# Shaping a minibinder for the helical and charged surface of a transcriptional repressor

The surface to be covered is a patchwork. Oily side chains lie close to two kinds of charge: a basic group of arginines and an acidic stretch of glutamates and aspartates. A binder must therefore bury greasy surface without stranding charges, and place its own charges opposite the right partners. The target is a transcriptional repressor from Bacteroidales, possibly one domain of a longer protein.

Target sequence: MSLTESYTLLSPSRLTEMMHNAGVRPSVQRIAVLSHIANLRRHPTADEIYTDLVEEFPSMSRTTVYNSLHALTSGRLVKELEIESGNRHYDFALQPPHGHFICRRCGRITDVEIPDGIELSLMPGFRADSMDVYFKGICKDCTE

The binder is a 91-residue minibinder built largely from strands.

Starting design: MKIKEVEAPVKLADLDGSRPKRVDVDLITEDGRVIKAKANVNLVETKDGKEIVAFQLINAENNLWIVGAFEAEPLDEDTLKLTPLEVEELQ

Backbone model:
């Protein structure tokens, strides 16, 4: 586990270690994709990742980005945000639990704290593996 | 290389935290060199509420890959001075 008390910068060496620990074979392309998500801490789509990286990585294809995201998601280093059909967003998975606010005006996805008191009482026969909290509306910048 | 500071021609207000911006930057090294490059920058917030700039530069032609976290202060109306908090270079 990475320990970043003051901020969330993760070196390529640290990301490589995380991949090894998660059973994901490292590659330069996979490290670049994970670093883009983890260090810039924004909720990019695969096309946004591709567009931002292809100028510096001519060998980067859209297929390589999708395959990298699949591997990283399978290794639980990246989390796919299920906000709307047809346009997947991605988040760094090794963060404290949080929710996401989606602005319908600008499309921005913002990390938000999950409200206190949201707990699932486990009933006999139920086991929760995860919880996802989404808020949809108008962000503060769009209400001004 | 040891980076003393970065000059980034971007306003703090233009970093809205939603998507990285690609910016032409001047990397100023501790030994006084100025290296011109393109980087992806974004505004992020640490868990104690401090705003910092996340920085990633990948230049495959020059075998240069830098990631970092920087404190930002306006140098002028259109330029930020970025001072390193943590910087890593992949060789």
């Amino acid at each position: 586990m990475s320990l970043t008390e003051s901020y969330t910068l993760l070196s390529p060496s640290r990301l490589t270690e995380m991949m090894h620990n998660a059973g994901v074979r490292p590659s330069v392309q996979r490290i670049a994709v994970l670093s883009h998500i983890a260090n810039l801490r924004r909720h990019p789509t695969a096309d946004e990742i591709y567009t931002d990286l292809v100028e510096e990585f001519p060998s980067m294809s859209r297929t390589t980005v999708y395959n990298s995201l699949h591997a990283l998601t399978s290794g639980r280093l990246v989390k796919e945000l299920e906000i709307e059909s047809g346009n997947r967003h991605y988040d760094f998975a090794l963060q404290p639990p949080h929710g996401h606010f989606i602005c319908r005006r600008c499309g921005r996805i913002t990390d938000v704290e999950i409200p206190d008191g949201i707990e699932l009482s486990l009933m006999p026969g139920f086991r929760a593996d995860s919880m996802d909290v989404y808020f949809k509306g108008i962000c503060k910048d769009c209400t001004e | 290389m040891k980076i003393k500071e970065v000059e980034a021609p971007v306003k703090l207000a233009d970093l809205d935290g939603s998507r990285p911006k690609r910016v032409d930057v001047d990397l100023i090294t501790e030994d006084g060199r100025v290296i011109k490059a393109k980087a992806n920058v974004n505004l992020v917030e640490t868990k104690d509420g401090k705003e910092i700039v996340a920085f990633q530069l990948i230049n495959a032609e020059n075998n240069l890959w830098i990631v970092g976290a920087f404190e930002a202060e306006p140098l002028d109306e259109d330029t930020l001075k970025l001072t390193p908090l943590e910087v890593e270079e992949l060789q």

The structures and effects described here are all computed; they are plausible predictions from a structural model, and no experiment has confirmed them.

In the starting model, binder W65 rests against target V28, I31 and A32, while binder V67 and A69 cover target L9, P12 and Y7. Binder I58 lies against target E56 and F57. Around this apolar core, binder D16 pairs with target R108, and binder R22 with target E55 and E56. Binder N42 hydrogen-bonds to the backbone of target L40, and binder Q56 to target S35. Each variant below starts from the best design so far.

## K47R, I58V and E86V

The first variant carries three mutations: K47R in a loop, I58V in strand 4 and E86V in strand 6. The predicted effect is negative, so the starting design stays in place. Before the change, binder I58 lies against target E56 and F57, K47 passes close to E5 and S6, and E86 sits near Y7. The model finds no clear placement for the variant, so there are no new contacts to compare. Valine is smaller than isoleucine and may fill the space beside F57 less well, but the three mutations cannot be separated.

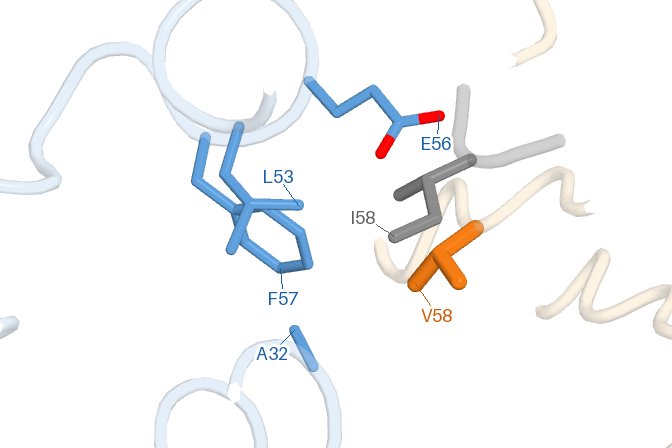
Close-up of I58V with target A32, L53, E56 and F57; the old side chain is gray, the new one orange and the target's residues blue. Dashes in these pictures mark polar contacts in a single prediction; only those that persist from model to model count as bonds in the text.

## E86L

This variant replaces the acidic E86 on strand 6 with leucine. The predicted effect is neutral, and E86 is kept. The glutamate only skims target Y7, whereas L86 settles against target L9. Elsewhere, binder N40 gains a hydrogen bond to the backbone of target D52. Leucine suits an oily neighbor such as L9, yet the added contact brings no predicted advantage, perhaps because it is a small one at the edge of the interface.

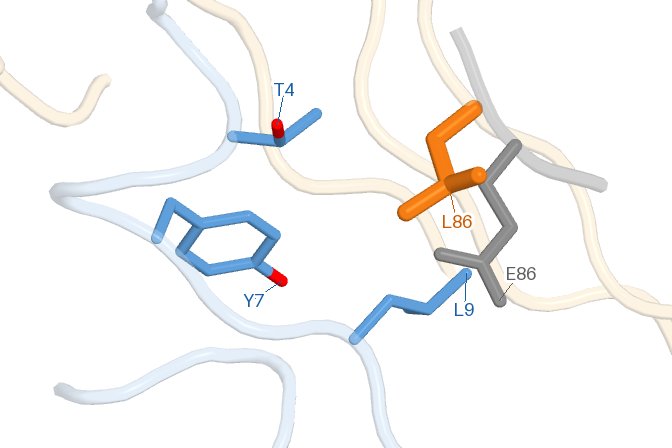
Close-up of E86L with target T4, Y7 and L9.

## N40L

Here a polar asparagine on strand 3 becomes leucine. The predicted effect is positive, and N40L is carried forward. Binder N40 makes only slight contact with target L40 and D52; binder L40 lies firmly against both. The likely reason is that an apolar side chain matches target L40 better than an amide does. The backbone of binder D16 also gains a hydrogen bond to target R108, and binder A54 now touches target Y7.

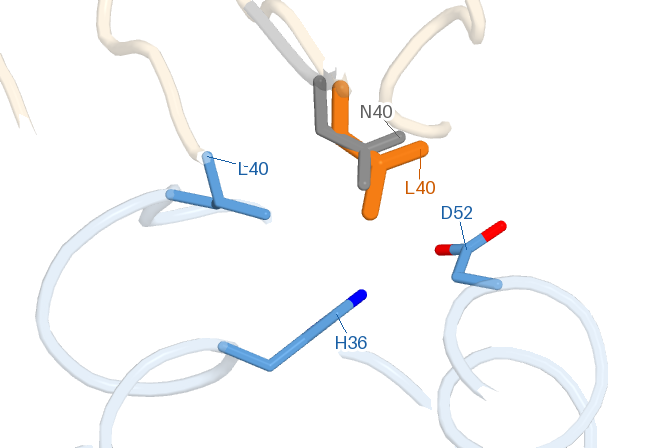
Close-up of N40L with target H36, L40 and D52.

## L43V

This mutation trims a leucine on strand 3 to valine. The predicted effect is negative, and L43 remains in the best design so far. Neither side chain has a lasting contact with the target, and binder W65 even gains one with target F57. The contacts therefore do not explain the result.

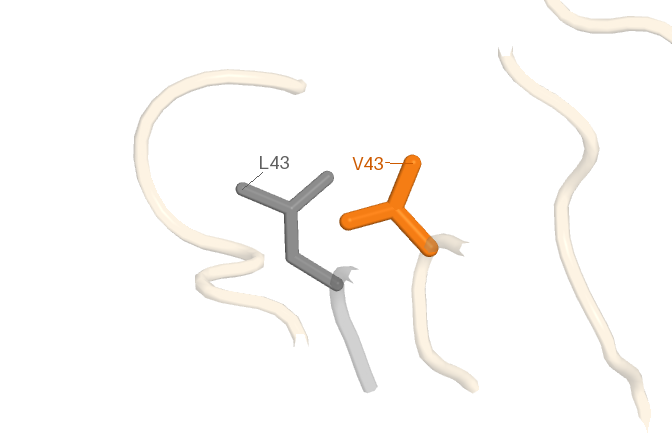
Close-up of L43V, where no target residue is close enough to be drawn.

## T46Y

Threonine 46, on strand 3, gives way to the much larger, aromatic tyrosine. The predicted effect is neutral, so T46 stays. The threonine rests against target T4, while Y46 reaches target Y7 instead. Meanwhile, the backbone of binder D16 loses its hydrogen bond to target R108. One contact is exchanged for another, and the aromatic pairing may simply be offset by what is lost.

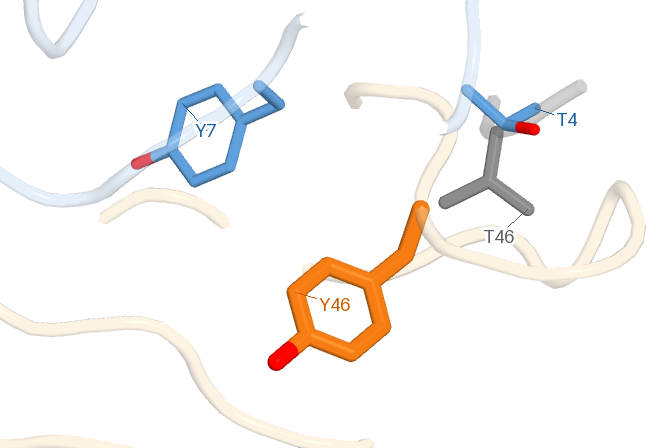
Close-up of T46Y with target T4 and Y7, the old binder laid onto the new pose.

## R19H, K38E and V87W

Three mutations arrive together: R19H in a loop, K38E on strand 3 and V87W on strand 6. The predicted effect is strongly negative, and none is kept. In the best design so far, binder R19 lies near target R42 and E48, K38 near E56, and V87 near L9, all in light contact. The variant has no clearly predicted placement. K38E would put a negative charge near the acidic E56, which may contribute, though the shares of the three mutations remain unknown.

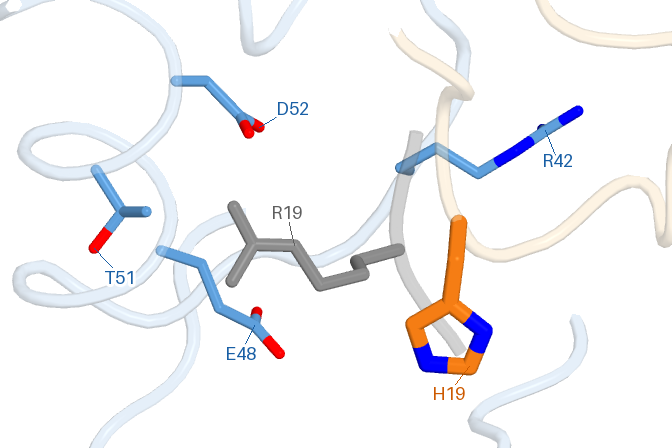
Close-up of R19H with target R42, E48, T51 and D52.

## T46N

Position 46 is changed again, this time from threonine to asparagine. The predicted effect is negative, and the threonine stays. T46 rests against target T4; N46 has no lasting contact. The surroundings also rearrange. Binder V67 moves from target L9 to P12, A69 reaches L9, and E88 hydrogen-bonds to S11, but A54 loses Y7 and E86 loses L9. Asparagine is more polar than threonine and has no methyl group to rest against the target, which may explain the lost contact.

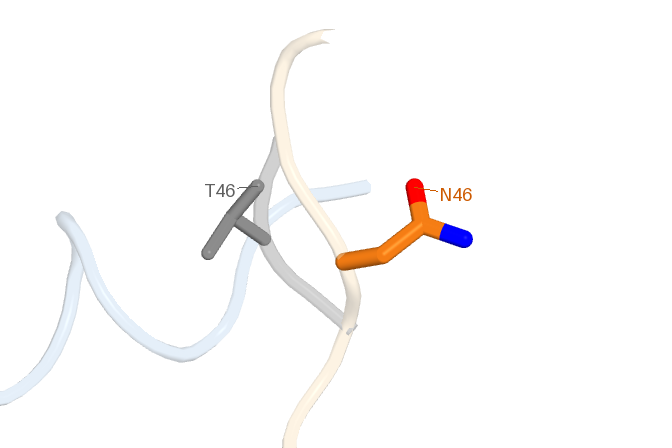
Close-up of T46N, the old binder laid onto the new pose, with no target residue close enough to be drawn.

## P20T, K50R and W65F

This variant combines P20T in a loop, K50R on strand 4 and W65F on strand 5. The predicted effect is positive, and all three mutations are carried forward. Binder W65 lies against target P12, I31 and A32; F65 keeps these neighbors and adds S35. Phenylalanine is smaller but still aromatic and apolar, so it plausibly still suits this pocket.

The other two sites change less favorably or hardly at all. P20 rests on target L40 and R42, whereas T20 only brushes them, along with H36 and D52. Binder K50 lies near T4, and R50 near M1. Binder Q56 gains contact with S35 and a hydrogen bond to the backbone of H36, and K38 meets E56, while R22 gives up its salt bridge with E56. No single mutation can be credited.

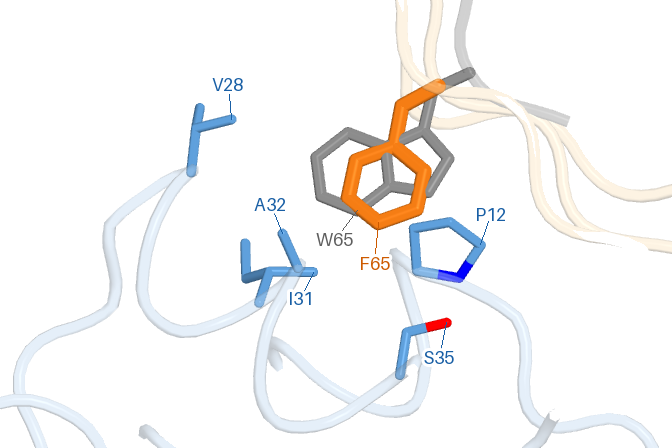
Close-up of W65F with target P12, V28, I31, A32 and S35.

## A60L

A small alanine in a loop becomes leucine. The predicted effect is positive, and A60L joins the best design so far. Binder A60 has only a marginal contact with target E56, but L60 covers part of target F57. The larger apolar side chain probably helps by shielding that aromatic ring. Binder I58 regains contact with E56 and E88 reaches L9, while K38 leaves E56 and I52 leaves Y7.

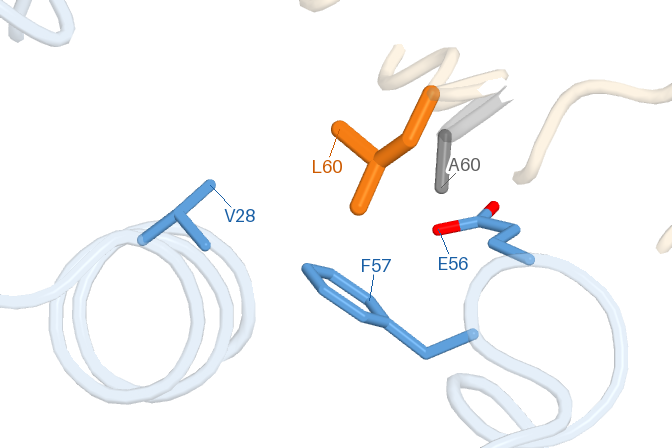
Close-up of A60L with target V28, E56 and F57.

## P9K, D16S and T79R

The next variant joins P9K on strand 1, D16S on helix 1 and T79R on strand 6. The predicted effect is positive, and all three are carried forward. Positions 9 and 79 have no lasting target contact before or after. At position 16, the backbone hydrogen bond to target R108 survives the change from aspartate to serine, as might be expected of a bond the side chain does not make. Binder F65 loses S35 and E88 loses L9. The contacts listed do not account for the improvement, nor do they show which mutation matters.

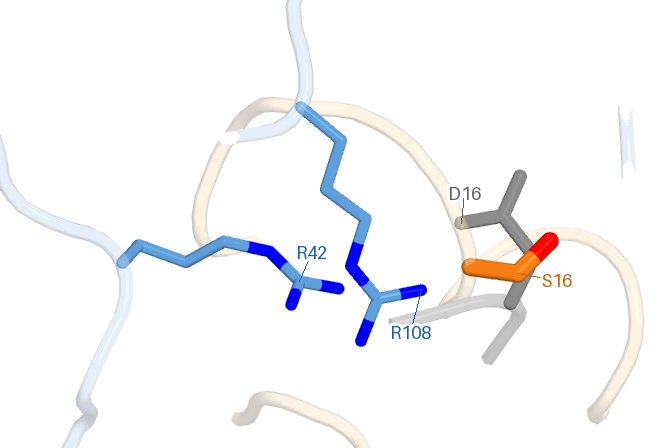
Close-up of D16S with target R42 and R108.

## E88D

This mutation shortens an acidic side chain on strand 6. The predicted effect is neutral, and E88 is retained. Both the glutamate and the aspartate rest against target S11. The charge is the same and the contact persists, which fits the lack of change.

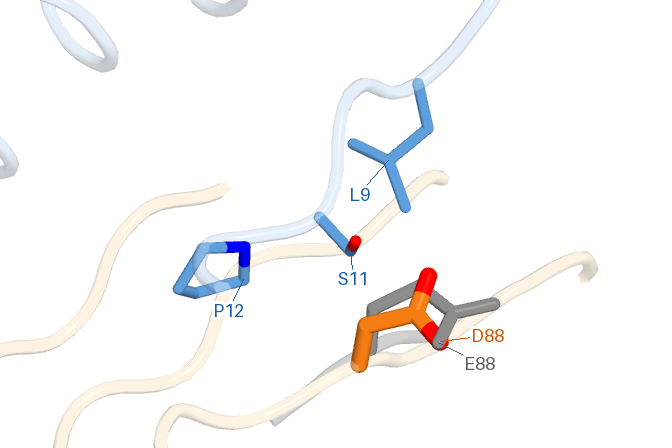
Close-up of E88D with target L9, S11 and P12.

## E45V

On strand 3, a charged glutamate is replaced by apolar valine. No predicted effect stands out: the variant is neutral, and E45 stays. Neither residue has a lasting contact with the target, so there is little interaction to gain or lose.

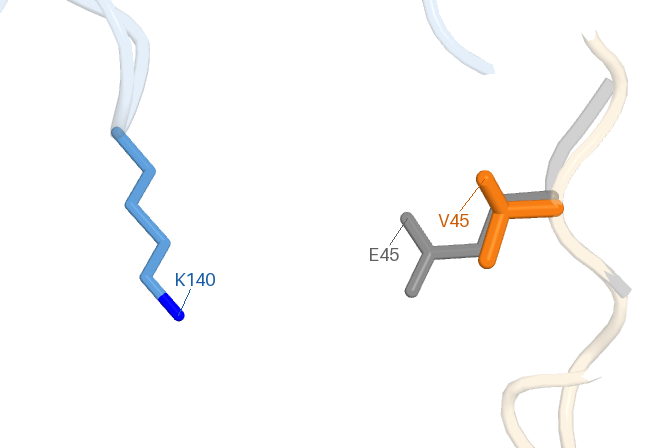
Close-up of E45V with target K140.

## L43P, K47R and E86D

This variant places proline at 43 on strand 3, arginine at 47 in a loop and aspartate at 86 on strand 6. The predicted effect is strongly negative, and the best design so far is unchanged. Binder K47 touches target S6 and forms a salt bridge with E113; R47 merely grazes S6. D86, shorter than glutamate, loses its firm hold on L9.

P43 does gain contact with target R42, E45 forms a salt bridge with R42, N42 touches L40 and F65 touches S35. Against that, the backbones of binder L15 and G17 lose hydrogen bonds to R42, and that of S16 loses its bond to R108. Losing these polar links to the arginines may outweigh the gains, but no one mutation can be blamed.

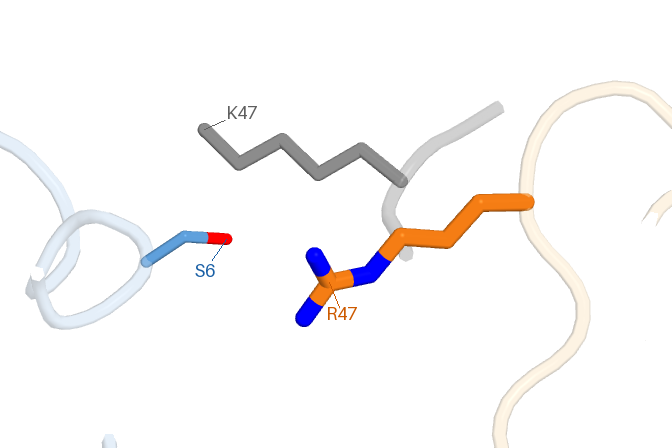
Close-up of K47R with target S6, the old binder laid onto the new pose.

## L43V on the current background

The leucine-to-valine mutation at position 43 is tried again, now with the accumulated changes around it. The predicted effect is neutral, and L43 is kept. Leucine lies lightly near target R42 and R108, valine only near R108. Binder T20 gains contacts with L40 and R42 and a hydrogen bond to D52, while R19 loses its salt bridge with E48. These shifts may balance. The same mutation is predicted to be unfavorable in the earlier background, so its effect appears to depend on context.

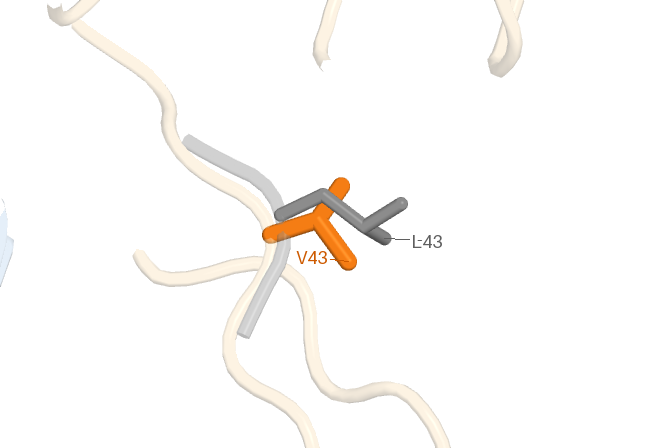
Close-up of L43V on the current background, where no target residue is close enough to be drawn.

## N42L, K47R and E89K

Two strand positions and a loop change at once: N42L on strand 3, E89K on strand 6 and K47R in the loop. The predicted effect is strongly negative, and none is adopted. Binder N42 hydrogen-bonds to target R42 and to the backbone of target L40; L42 can do neither with its side chain and only rests against L40. That loss of polar bonding is a plausible contributor.

R47 again lacks the salt bridge that K47 makes with target E113, and K89 stays in light contact near P12 and S13. The backbone bonds from binder L15, S16 and G17 to R42 and R108 disappear too, despite new contacts from T20 to L40, R42 and D52. The three mutations remain entangled.

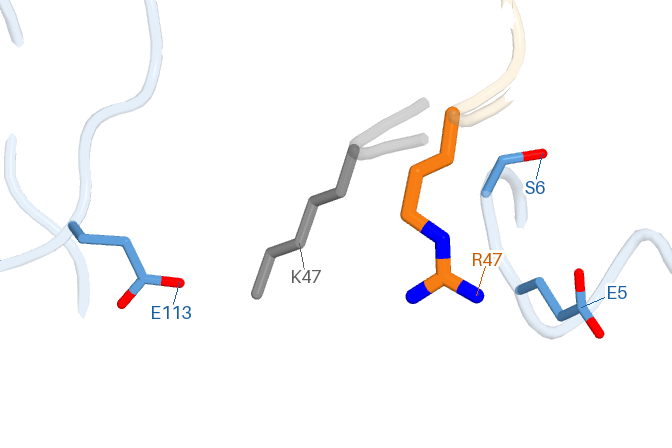
Close-up of K47R with target E5, S6 and E113.

## L15R, G68Q and E89N

This variant introduces L15R on helix 1, G68Q on strand 5 and E89N on strand 6. The predicted effect is strongly negative, and the earlier residues remain. The backbone at position 15 switches its hydrogen bond from target R42 to R108, and S16 loses its own bond to R108. An added positive charge close to these arginines may be unwelcome.

N89 gains a hydrogen bond to target S11, while Q68 keeps only a light touch on L9. Other gains include a bond from the backbone of binder S18 to R42, one from R22 to the backbone of D52, and contact between F65 and S35. Binder R19 loses its salt bridge with D52, and V44 loses R41. Which mutation does the damage is unresolved.

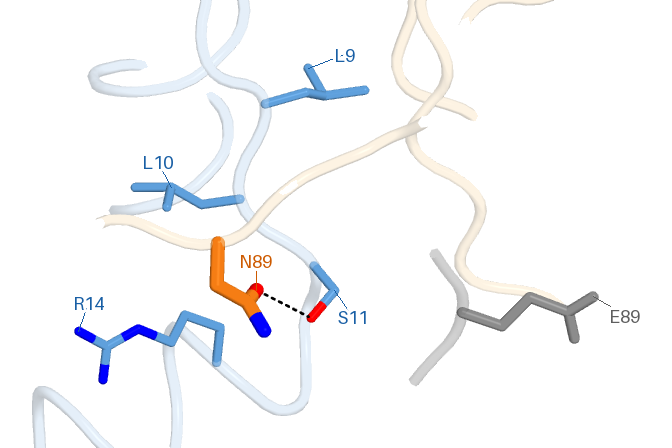
Close-up of E89N with target L9, L10, S11 and R14, the old binder laid onto the new pose.

## L40D

The leucine gained earlier at position 40 is replaced by aspartate. The predicted effect is neutral, and L40 stays. Binder L40 lies against target L40 and D52; D40 still touches D52 but places a like charge beside it. That should be unfavorable, yet new contacts may compensate: the backbone of binder G17 bonds to R108, that of R19 to R42, and T20 rests on L40. Binder R22 loses contact with E55, and V44 with R41.

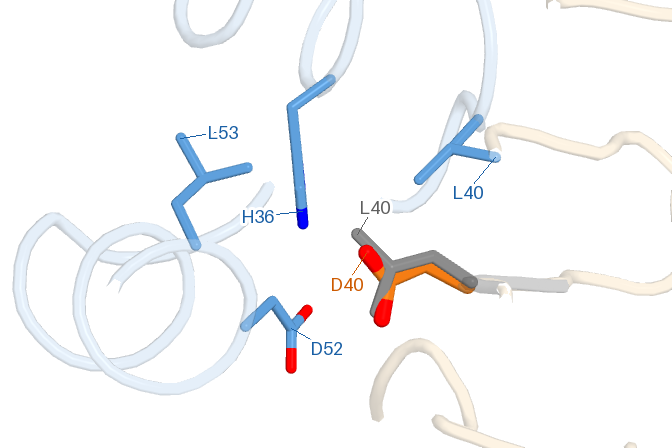
Close-up of L40D with target H36, L40, D52 and L53.

## E45M, F55H and A69G

This variant combines E45M on strand 3, F55H on strand 4 and A69G on strand 5. The predicted effect is strongly negative, and the best design so far stands. H55 gains a hydrogen bond to target S35 and contacts with S35, H36 and L40, where F55 had little more than a brush with L40. G69, however, gives up alanine's contacts with target L3 and Y7, plausibly because it has no side chain to cover them.

M45 comes only near R108 and D141. The whole binder shifts on the target: K47 loses its salt bridge with E113, A54 loses L40 and V67 loses L9. New contacts at position 55 do not rescue the combination, and its separate effects cannot be assigned.

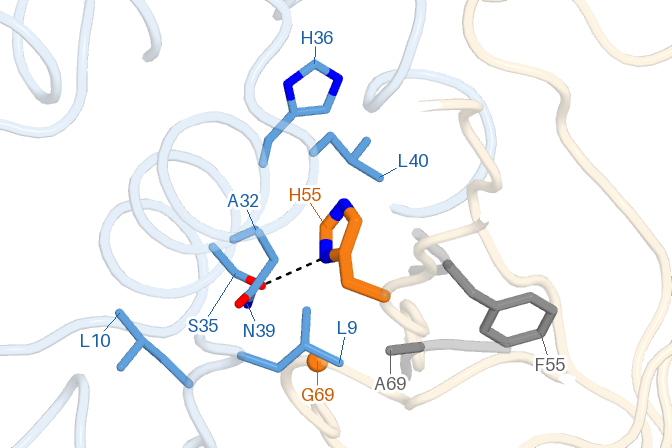
Close-up of F55H and A69G with target L9, L10, A32, S35, H36, N39 and L40.

## The overall best design

The best design overall is the one reached with P9K, D16S and T79R, on top of N40L, P20T, K50R, W65F and A60L. Compared with the starting design, the predicted effect is strongly positive.

Final design: MKIKEVEAKVKLADLSGSRTKRVDVDLITEDGRVIKAKALVNLVETKDGREIVAFQLINLENNLFIVGAFEAEPLDEDRLKLTPLEVEELQ

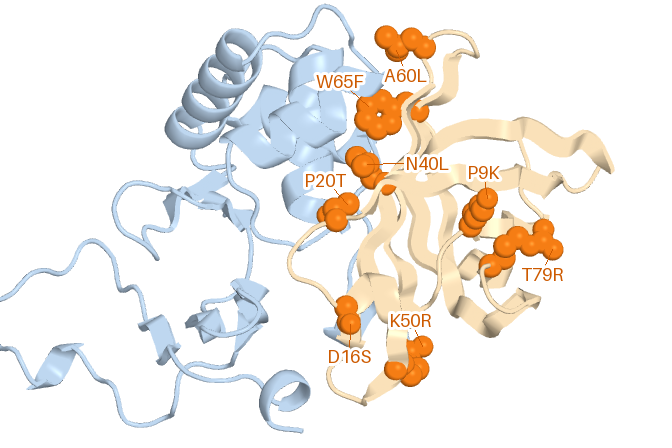
The whole final complex, with the target pale blue, the binder pale orange and the side chains that differ from the start shown as orange spheres.

## What this target wants from a binder

The predictions favor an apolar core with carefully placed polar contacts around it. Binder position 65 calls for an aromatic side chain against target P12, V28, I31 and A32; phenylalanine serves in the best design, although its gain came alongside two other mutations. Position 60 favors leucine over alanine, next to F57. Isoleucine at 58, valine at 67 and alanine at 69 complete the apolar cover, and the variants that trim 58 or 69 do poorly, though never as single changes.

Position 40 favors leucine over asparagine, but aspartate does about as well as leucine, so an oily residue is not strictly required there. At 46, threonine and tyrosine are predicted to be equivalent, while asparagine is less favorable.

Around the core, the model pairs binder R19 and R22 with the acidic residues E48, D52 and E56, and K47 with E113. Asparagine at 42 bonds to R42 and to the backbone of L40, and glutamine at 56 bonds to S35 and to the backbone of H36. The backbones of binder residues 15, 16 and 17 reach R42 and R108, so keeping that segment in place looks worthwhile.

It seems prudent to avoid replacing K47 with arginine, swapping N42 for an apolar residue or adding positive charge at 15. Each appears only in unfavorable combinations, so the caution is provisional. Positions 45 and 88 tolerate the single changes tried, and valine at 43 is neutral in the later background. A new contact alone is weak evidence of improvement: leucine at 86 and histidine at 55 both gain neighbors, yet neither variant is predicted to be better.